# Mutational analysis of a nanobody paratope against a CBS domain-containing protein

A tryptophan dominated the site studied here. It stood on a helix of the target, followed directly by a glutamate and a phenylalanine, and a short loop just beyond carried an aspartate, a second phenylalanine and an asparagine. The target was a CBS domain-containing protein from Actinomycetota, and the binder was a nanobody of 121 residues. Structures and outcomes alike were computed by a structure prediction model; nothing was measured in an assay, and whether any of these designs truly binds is unknown.

Target sequence: MFVQDIMVSDLVTIGPSASIADAAAVMLQKGTTSLFVTHSDKLLGIITDSDILYSVVAQGFAPTEHQIWEFMDFNPPIANPGMDILALISLMDRYRLTKLPVIEEGKLIGTVTLADIAAKLDLM

Starting nanobody: QVQLVESGGGLVQAGGSLRLSCAASGFTFGINSYHWYRQAPGKEREWVAAIAVGNDLTHYADSVKGRFTISRDNAKNTVYLQMNSLKPEDTAVYYCNVRVLVRPRIREMYWGQGTQVTVSS

Computed backbone of the complex, before any changes:
């Protein structure tokens, strides 16, 4: 079983110049704890609820006065369509993430989540 | 203690080139990414470019895309900014910013003191 068998093309993204407050609002609206930060279909990084909590709010920065590029992770773990599911699970555990971007030929093409893996395994 | 040493700034005529460098030392954990920022007089600090350490992904502000190139030498823990076709609007103090992974998903930021770039007409 490979990433391509469970990935979805529904992307929740945001631009790097949007505010931290905008990132939090999108997370709330979409029911997600992480966003892919993109420009022209290229993945620049990720921003998570933990980034907002620990790097912005806990440090006393105003979320409306700061932009996503200031706090995002520029070196997130990534998956590819041919990645084995066990390798994917190990990668998610190592980085404490439940959602990863799927990259093929430098382009963000999808999302894979721990919930999607669990749903697929339940059908087996 | 983490130290950042920036160099390469100066005065240059419009259309000219400069190469900035920033060497990082004194960190216990690996570098996650390198960044360049700039701040013109009376303006807010803005990001310019970033490069990840674990891959070759690079990112640029629209105002510098095609003119500036960020690169790194992981063996020397050094980031570079090659600035070509410089314009008076590029005049600013340029800051190196380094993100160091200290725990899973937790990064600390370190800033250089900045180097002045002045582009004359």
């Amino acid at each position: 079983m490979f990433v391509q068998d469970i990935m979805v093309s529904d992307l929740v993204t945001i631009g790097p110049s949007a505010s931290i407050a905008d990132a939090a609002a999108v997370m709330l609206q979409k029911g997600t704890t992480s966003l892919f930060v993109t420009h022209s279909d290229k993945l620049l990084g990720i921003i998570t609820d933990s980034d907002i909590l620990y790097s912005v709010v806990a440090q006393g920065f105003a979320p409306t006065e700061h932009q996503i590029w200031e706090f995002m992770d520029f070196n997130p773990p990534i998956a590819n369509p041919g990645m084995d599911i066990l390798a994917l699970i190990s990668l998610m555990d190592r980085y404490r993430l439940t959602k990863l971007p799927v990259i093929e030929e430098g382009k963000l093409i999808g999302t894979v989540t721990l919930a999607d893996i669990a749903a697929k395994l339940d059908l087996m | 203690q983490v130290q950042l040493v920036e160099s390469g700034g100066g005065l240059v005529q419009a259309g000219g080139s400069l190469r900035l460098s920033c060497a990082a030392s004194g960190f216990t954990f690996g570098i996650n990414s390198y960044h360049w920022y700039r701040q013109a007089p009376g303006k807010e600090r803005e990001w310019v470019a970033a490069i990840a350490v674990g891959n070759d992904l690079t990112h640029y502000a629209d105002s510098v895309k095609g003119r500036f190139t960020i690169s790194r030498d992981n063996a020397k823990n050094t980031v570079y900014l090659q600035m070509n076709s410089l314009k008076p609007e590029d005049t600013a103090v340029y800051y190196c910013n380094v993100r160091v992974l200290v725990r899973p998903r937790i990064r600390e930021m370190y800033w250089g003191q900045g180097t002045q770039v002045t582009v004359s007409s």

Numbering ran sequentially along each chain, not by an antibody scheme. The tryptophan was W69, its neighbours E70 and F71, and the loop residues D73, F74 and N75. In the starting model, binder residues Y37 and W47 packed against W69, while H35, A50 and H59 met F74. From CDR3, R107 paired with the acidic D51 and D73, M109 lay on F71, and R105 reached Y95 and R96. Each mutant below was compared with the incumbent, the best design at that point.

## 1. R107K

If R107K was engineered into this binder, the target was predicted to find it an unchanged partner, and the incumbent stayed. R107, in CDR3, had formed salt bridges with target residues D51 and D73 and a side-chain hydrogen bond to the backbone of F71. K107 kept the bridge to D51 and the bond to F71 but lost D73. The likely reason for the small effect was that lysine preserved the positive charge facing an acidic patch.

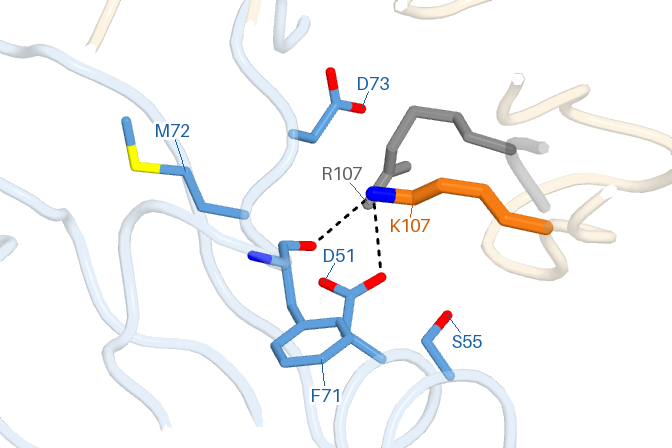
Close-up of R107K, with the old side chain in gray, the new one in orange and target residues D51, S55, F71, M72 and D73 in blue. In every panel, a dashed line is a polar contact in that particular model; a bond that most other predictions lack is treated as absent in the text.

## 2. S33I

Honestly, the S33I mutant looked like a step backward in the predictions, and it was not carried forward. S33, in CDR1, had only brushed the target's F74. The model found no settled placement for I33 against the target, so there were no new contacts to compare. One inference is that this spot had little room for a larger side chain.

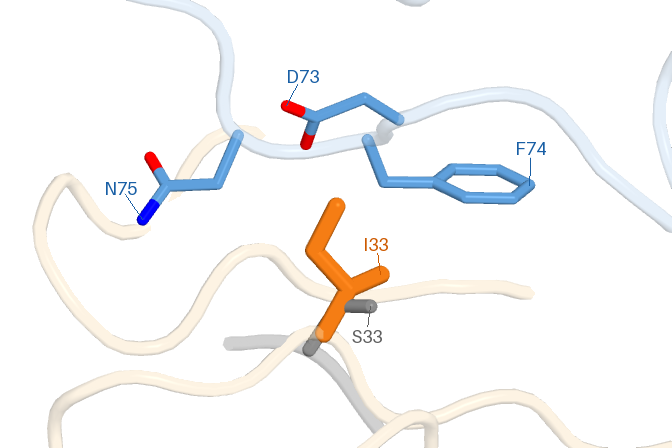
Close-up of S33I, laid onto the earlier design's pose, with target residues D73, F74 and N75.

## 3. S33W

The S33W variant was a drop: it was predicted to bind the target far worse, and the incumbent stood. The same CDR1 serine, lightly touching F74, was here replaced by the largest side chain available. An aromatic partner for F74 might have seemed attractive, yet W33 was not placed with any confidence. Bulk was again the plausible problem.

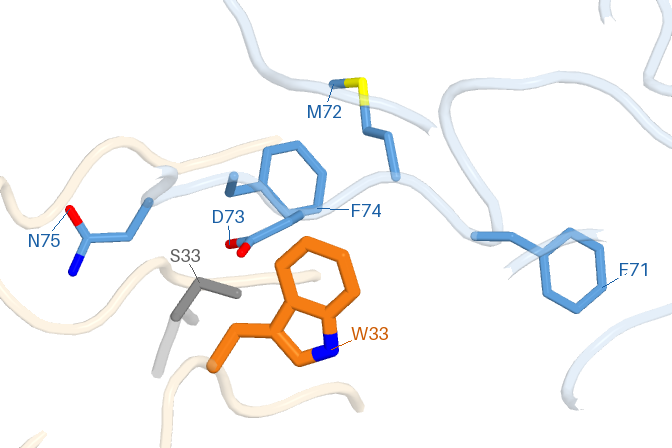
Close-up of S33W, with target residues F71, M72, D73, F74 and N75.

## 4. M109L

If M109L was engineered into this binder, the target was expected to find it a looser partner, so M109 was retained. In CDR3, M109 had packed on the target's F71, and L109 did the same. Elsewhere the mutant even gained contacts: the backbone of V53 bonded to N75, and R105 formed a salt bridge with D49. The contacts therefore did not explain the loss.

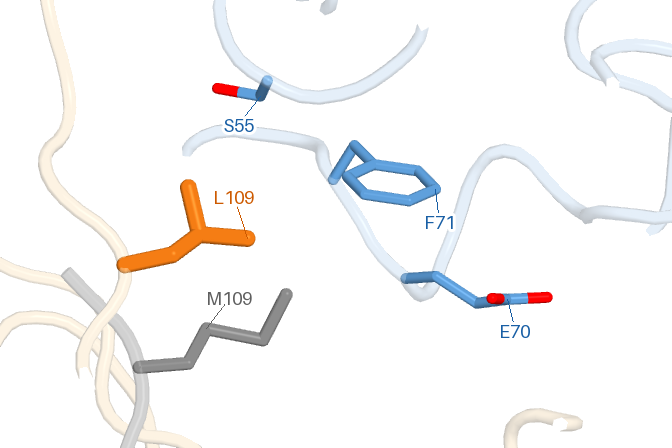
Close-up of M109L, with target residues S55, E70 and F71.

## 5. N32D, R105G and R107L

Honestly, the mutant combining N32D, R105G and R107L looked like a large step backward in the model, and none of the three was kept. N32, in CDR1, had lain near D73, F74 and N75; R105 had packed on Y95, R96 and L97; R107 had held D51 and D73. None of the replacements was placed confidently. The set added a negative charge near D73 and removed two positive ones from CDR3, a poor match for an acidic patch, but the share of each mutation could not be separated.

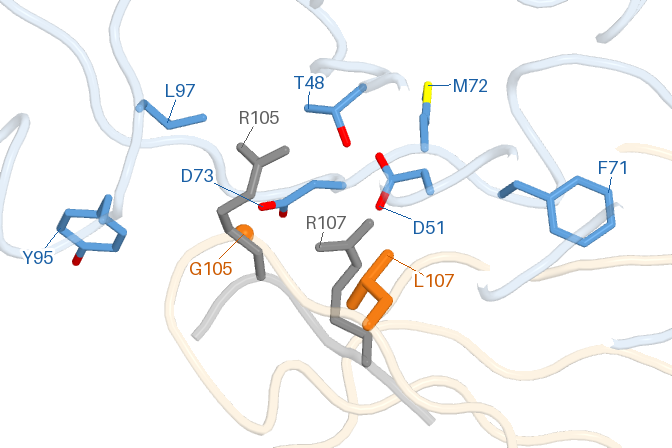
Close-up of R105G and R107L, with target residues T48, D51, F71, M72, D73, Y95 and L97.

## 6. R107S

The R107S variant was another drop, predicted to bind the target worse, and R107 remained in the incumbent. The arginine's salt bridges with D51 and D73 disappeared, as did its bond to the backbone of F71; S107 merely came near S55. R105 also lost its packing on R96, although the backbone of V53 gained a hydrogen bond to N75. Serine is short and neutral, so it probably could not replace the charge pairing.

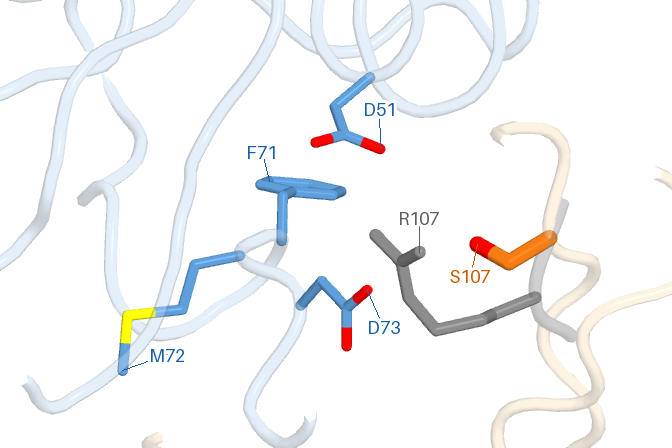
Close-up of R107S, with target residues D51, F71, M72 and D73.

## 7. H59Q, R99F and L101R

If H59Q, R99F and L101R were engineered into this binder together, the target was predicted to find it a tighter partner, and the triple mutant became the incumbent. In CDR2, H59 had packed on L44 and F74, whereas Q59 lay on W69. In CDR3, R99 had bonded to the backbone of E70, whereas F99 packed on S55 and F71. L101 had made no steady contact, but R101 formed a salt bridge with D73. R107 gave up its own bridge to D73 and bonded to the backbone of M72 instead. The new contacts suited a surface both aromatic and acidic, though the gain belonged to the set and not to any one member.

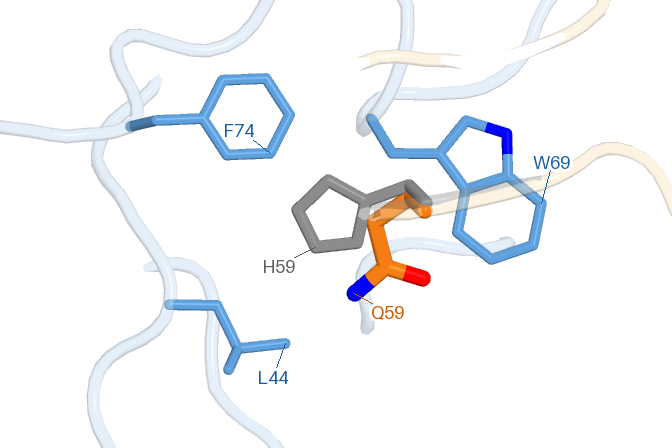
Close-up of H59Q, with the old binder laid onto the new pose and target residues L44, W69 and F74.

## 8. H35S

Honestly, the H35S mutant looked like a step backward by the model's estimate, and H35 was kept. In the incumbent this CDR1 histidine packed on the target's E70, at the centre of the site. S35 made no steady contact with the target. The smaller side chain had probably left that surface uncovered.

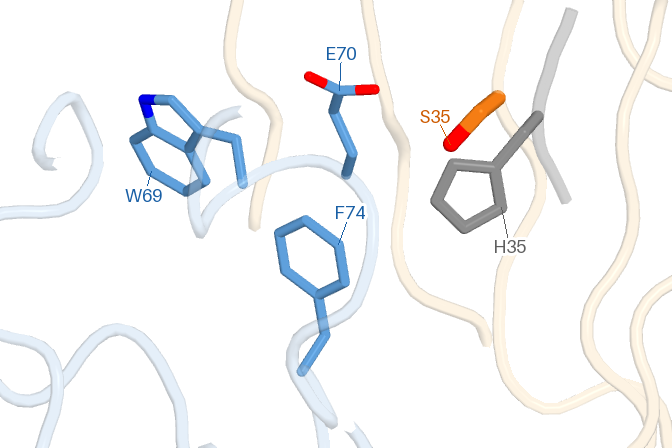
Close-up of H35S, with target residues W69, E70 and F74.

## 9. S33T, G54P and R105G

The variant carrying S33T, G54P and R105G was a drop, predicted to bind the target worse, and all three mutations were set aside. T33 packed on F74, which S33 had only grazed, and P54 stayed as loosely near N75 as G54 had been. R105 had hydrogen-bonded to S50, while G105 only skirted S50, Y95 and R96. N32 also lost a hydrogen bond to D73, and R101 gained packing on Y95. Lost polar contacts may have outweighed the gains, but no single mutation could be blamed.

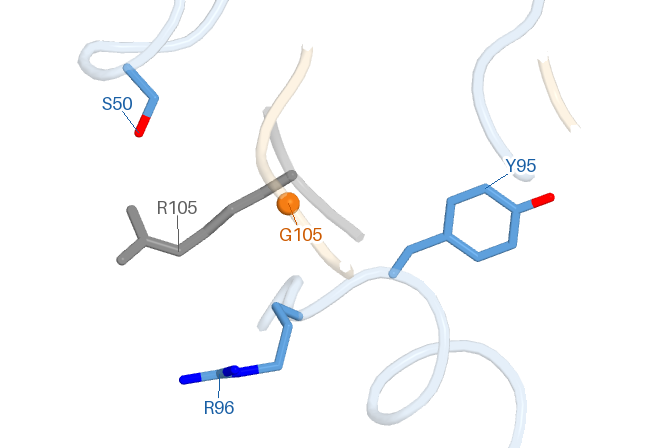
Close-up of R105G, with target residues S50, Y95 and R96.

## 10. R105W

If R105W was engineered into this binder, the target was predicted to find it a tighter partner, and W105 entered the incumbent. R105 had hydrogen-bonded to S50; W105 gave that up and packed on Y95 and R96. Meanwhile R107 recovered its salt bridge with D73 and lost its bond to the backbone of M72. A plausible contribution was the removal of a positive charge from the neighbourhood of the target's own arginine, R96.

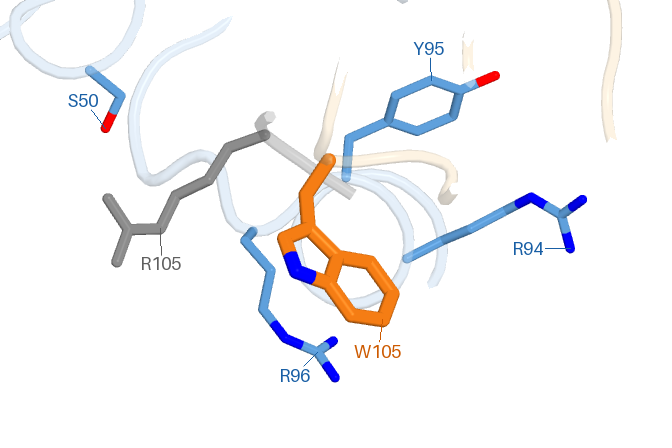
Close-up of R105W, with target residues S50, R94, Y95 and R96.

## 11. F99R

Honestly, the F99R mutant looked like a step backward in the predictions, and F99 was retained. The mutation restored the starting residue at this CDR3 position within the improved background. R99 regained its hydrogen bond to the backbone of E70 but lost the packing of F99 on S55 and F71. H35 also came away from F74, and Y37 lost its contacts with E70. An aromatic side chain probably suited F71 better than a charged one did.

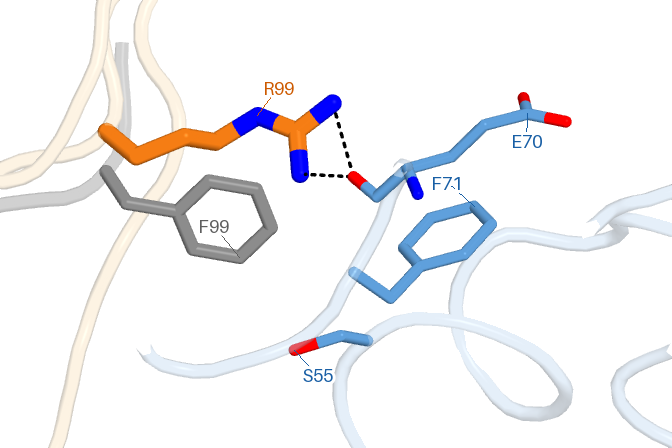
Close-up of F99R, with target residues S55, E70 and F71.

## 12. T58F

The T58F variant was a keeper, predicted to bind the target better, and F58 joined the incumbent. T58, in CDR2, had made no steady contact with the target, and F58 came only loosely near W69. Y37 even lost its packing on E70. The contacts did not account for the improvement, and its cause was left open.

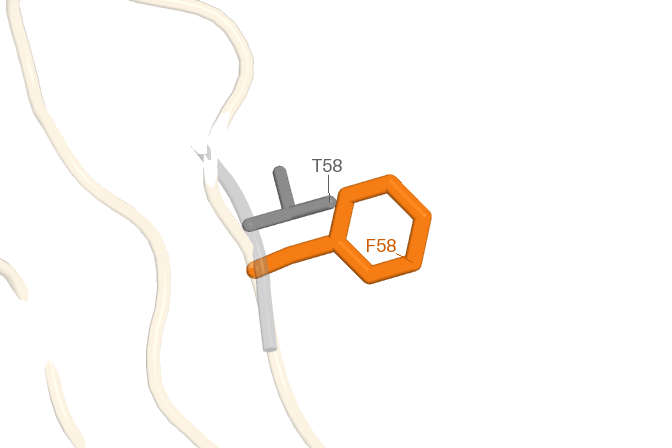
Close-up of T58F, where no target residue is close enough to be drawn.

## 13. R101F

If R101F was engineered into this binder, the target was expected to find it an unchanged partner, and the incumbent kept R101. The salt bridge between R101 and D73 was lost, and F101 only came close to N75. Around it, Y37 packed on F61 and W105 shifted from R96 towards P76 and P77, while P104 left R94. New apolar contacts may have offset the lost charge pair.

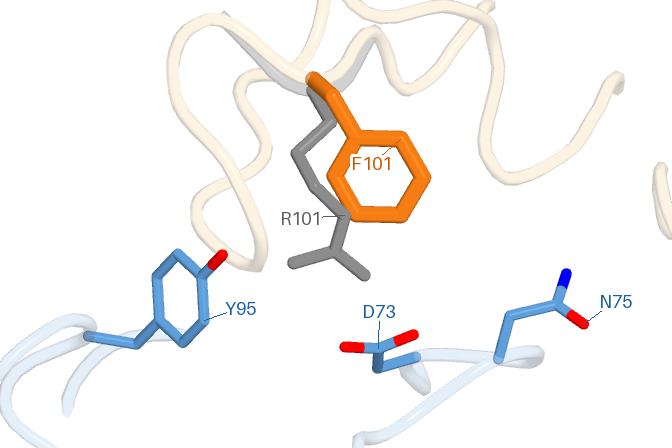
Close-up of R101F, with target residues D73, N75 and Y95.

## 14. R107V

Honestly, the R107V mutant looked like a step backward in the model, and R107 stayed. V107 lay loosely near D73 and had none of the arginine's salt bridges with D51 and D73, nor its bond to the backbone of F71. F99 lost its packing on S55, although R101 gained a hydrogen bond to the backbone of N75. A neutral, apolar side chain was probably a poor answer to two aspartates.

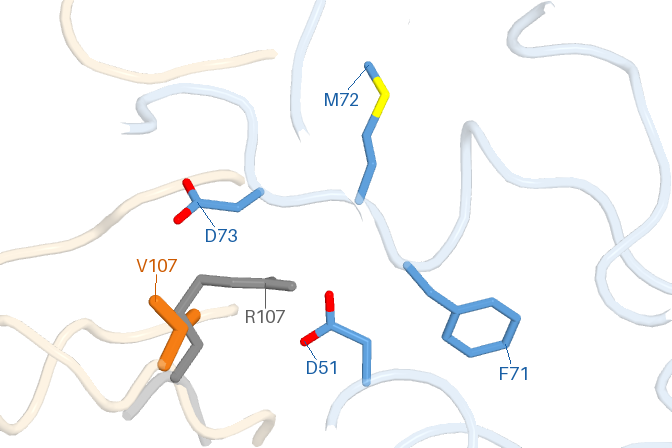
Close-up of R107V, with target residues D51, F71, M72 and D73.

## 15. W105G

The W105G variant brought no gain and no loss in predicted binding, and the incumbent kept W105. The tryptophan's packing on Y95 and R96 vanished, leaving G105 loosely near R94 and Y95. Y37 gained packing on F61 and R101 a hydrogen bond to the backbone of N75, but the binder's R103 now sat close to the like-charged R96. The broad contact of W105 was apparently not essential, perhaps because glycine, too, placed no charge beside R96.

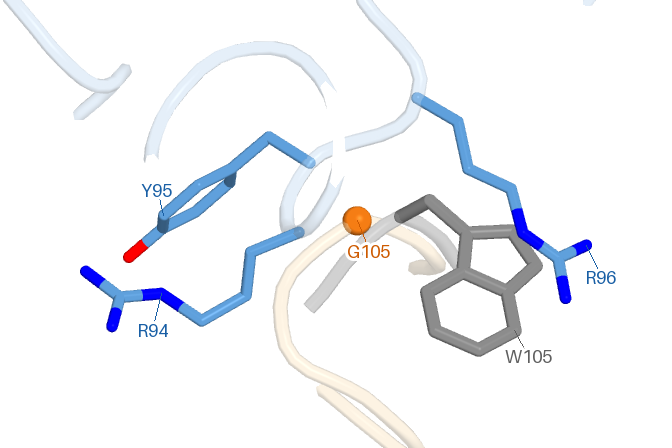
Close-up of W105G, with target residues R94, Y95 and R96.

## The final design

The best design was the incumbent left standing, which carried H59Q, R99F, L101R, R105W and T58F. It was predicted to bind far better than the starting nanobody, through an interface the model placed with confidence.

Final nanobody: QVQLVESGGGLVQAGGSLRLSCAASGFTFGINSYHWYRQAPGKEREWVAAIAVGNDLFQYADSVKGRFTISRDNAKNTVYLQMNSLKPEDTAVYYCNVFVRVRPWIREMYWGQGTQVTVSS

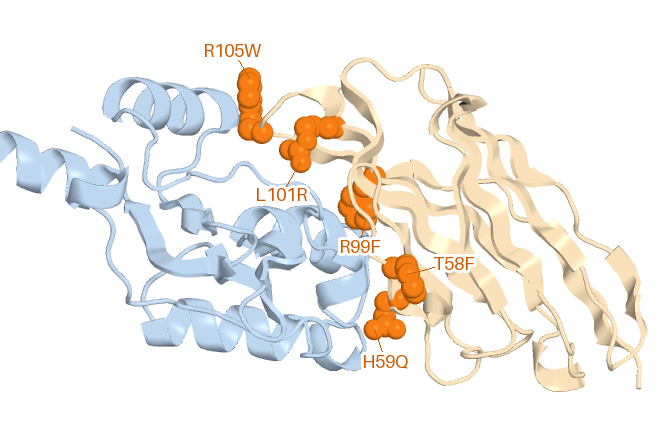
The whole final complex, with the target in pale blue, the binder in pale orange and the side chains that differ from the start as orange spheres.

## What this target wants from a binder

The predictions favored a positive charge at binder position 107, facing the target's D51 and D73. Lysine held its ground there, serine and valine each cost predicted affinity, and leucine appeared only within a failed combination. At position 99 they favored phenylalanine over arginine, set against F71 and S55. At position 35, histidine covered E70 where serine could not. M109 was preferred to leucine for reasons the contacts did not show.

Position 33 called for a small side chain: isoleucine and tryptophan both failed, while threonine was tried only in company. Position 105 was more forgiving. Tryptophan surpassed arginine, yet glycine matched tryptophan, so freedom from positive charge near R96 may have mattered more than packing. Position 101 accepted arginine or phenylalanine, F58 helped without a visible cause, and the worth of Q59 was never isolated. For this site, then, the predictions favor keeping the charge at 107 and the aromatic at 99, and avoiding bulk at 33.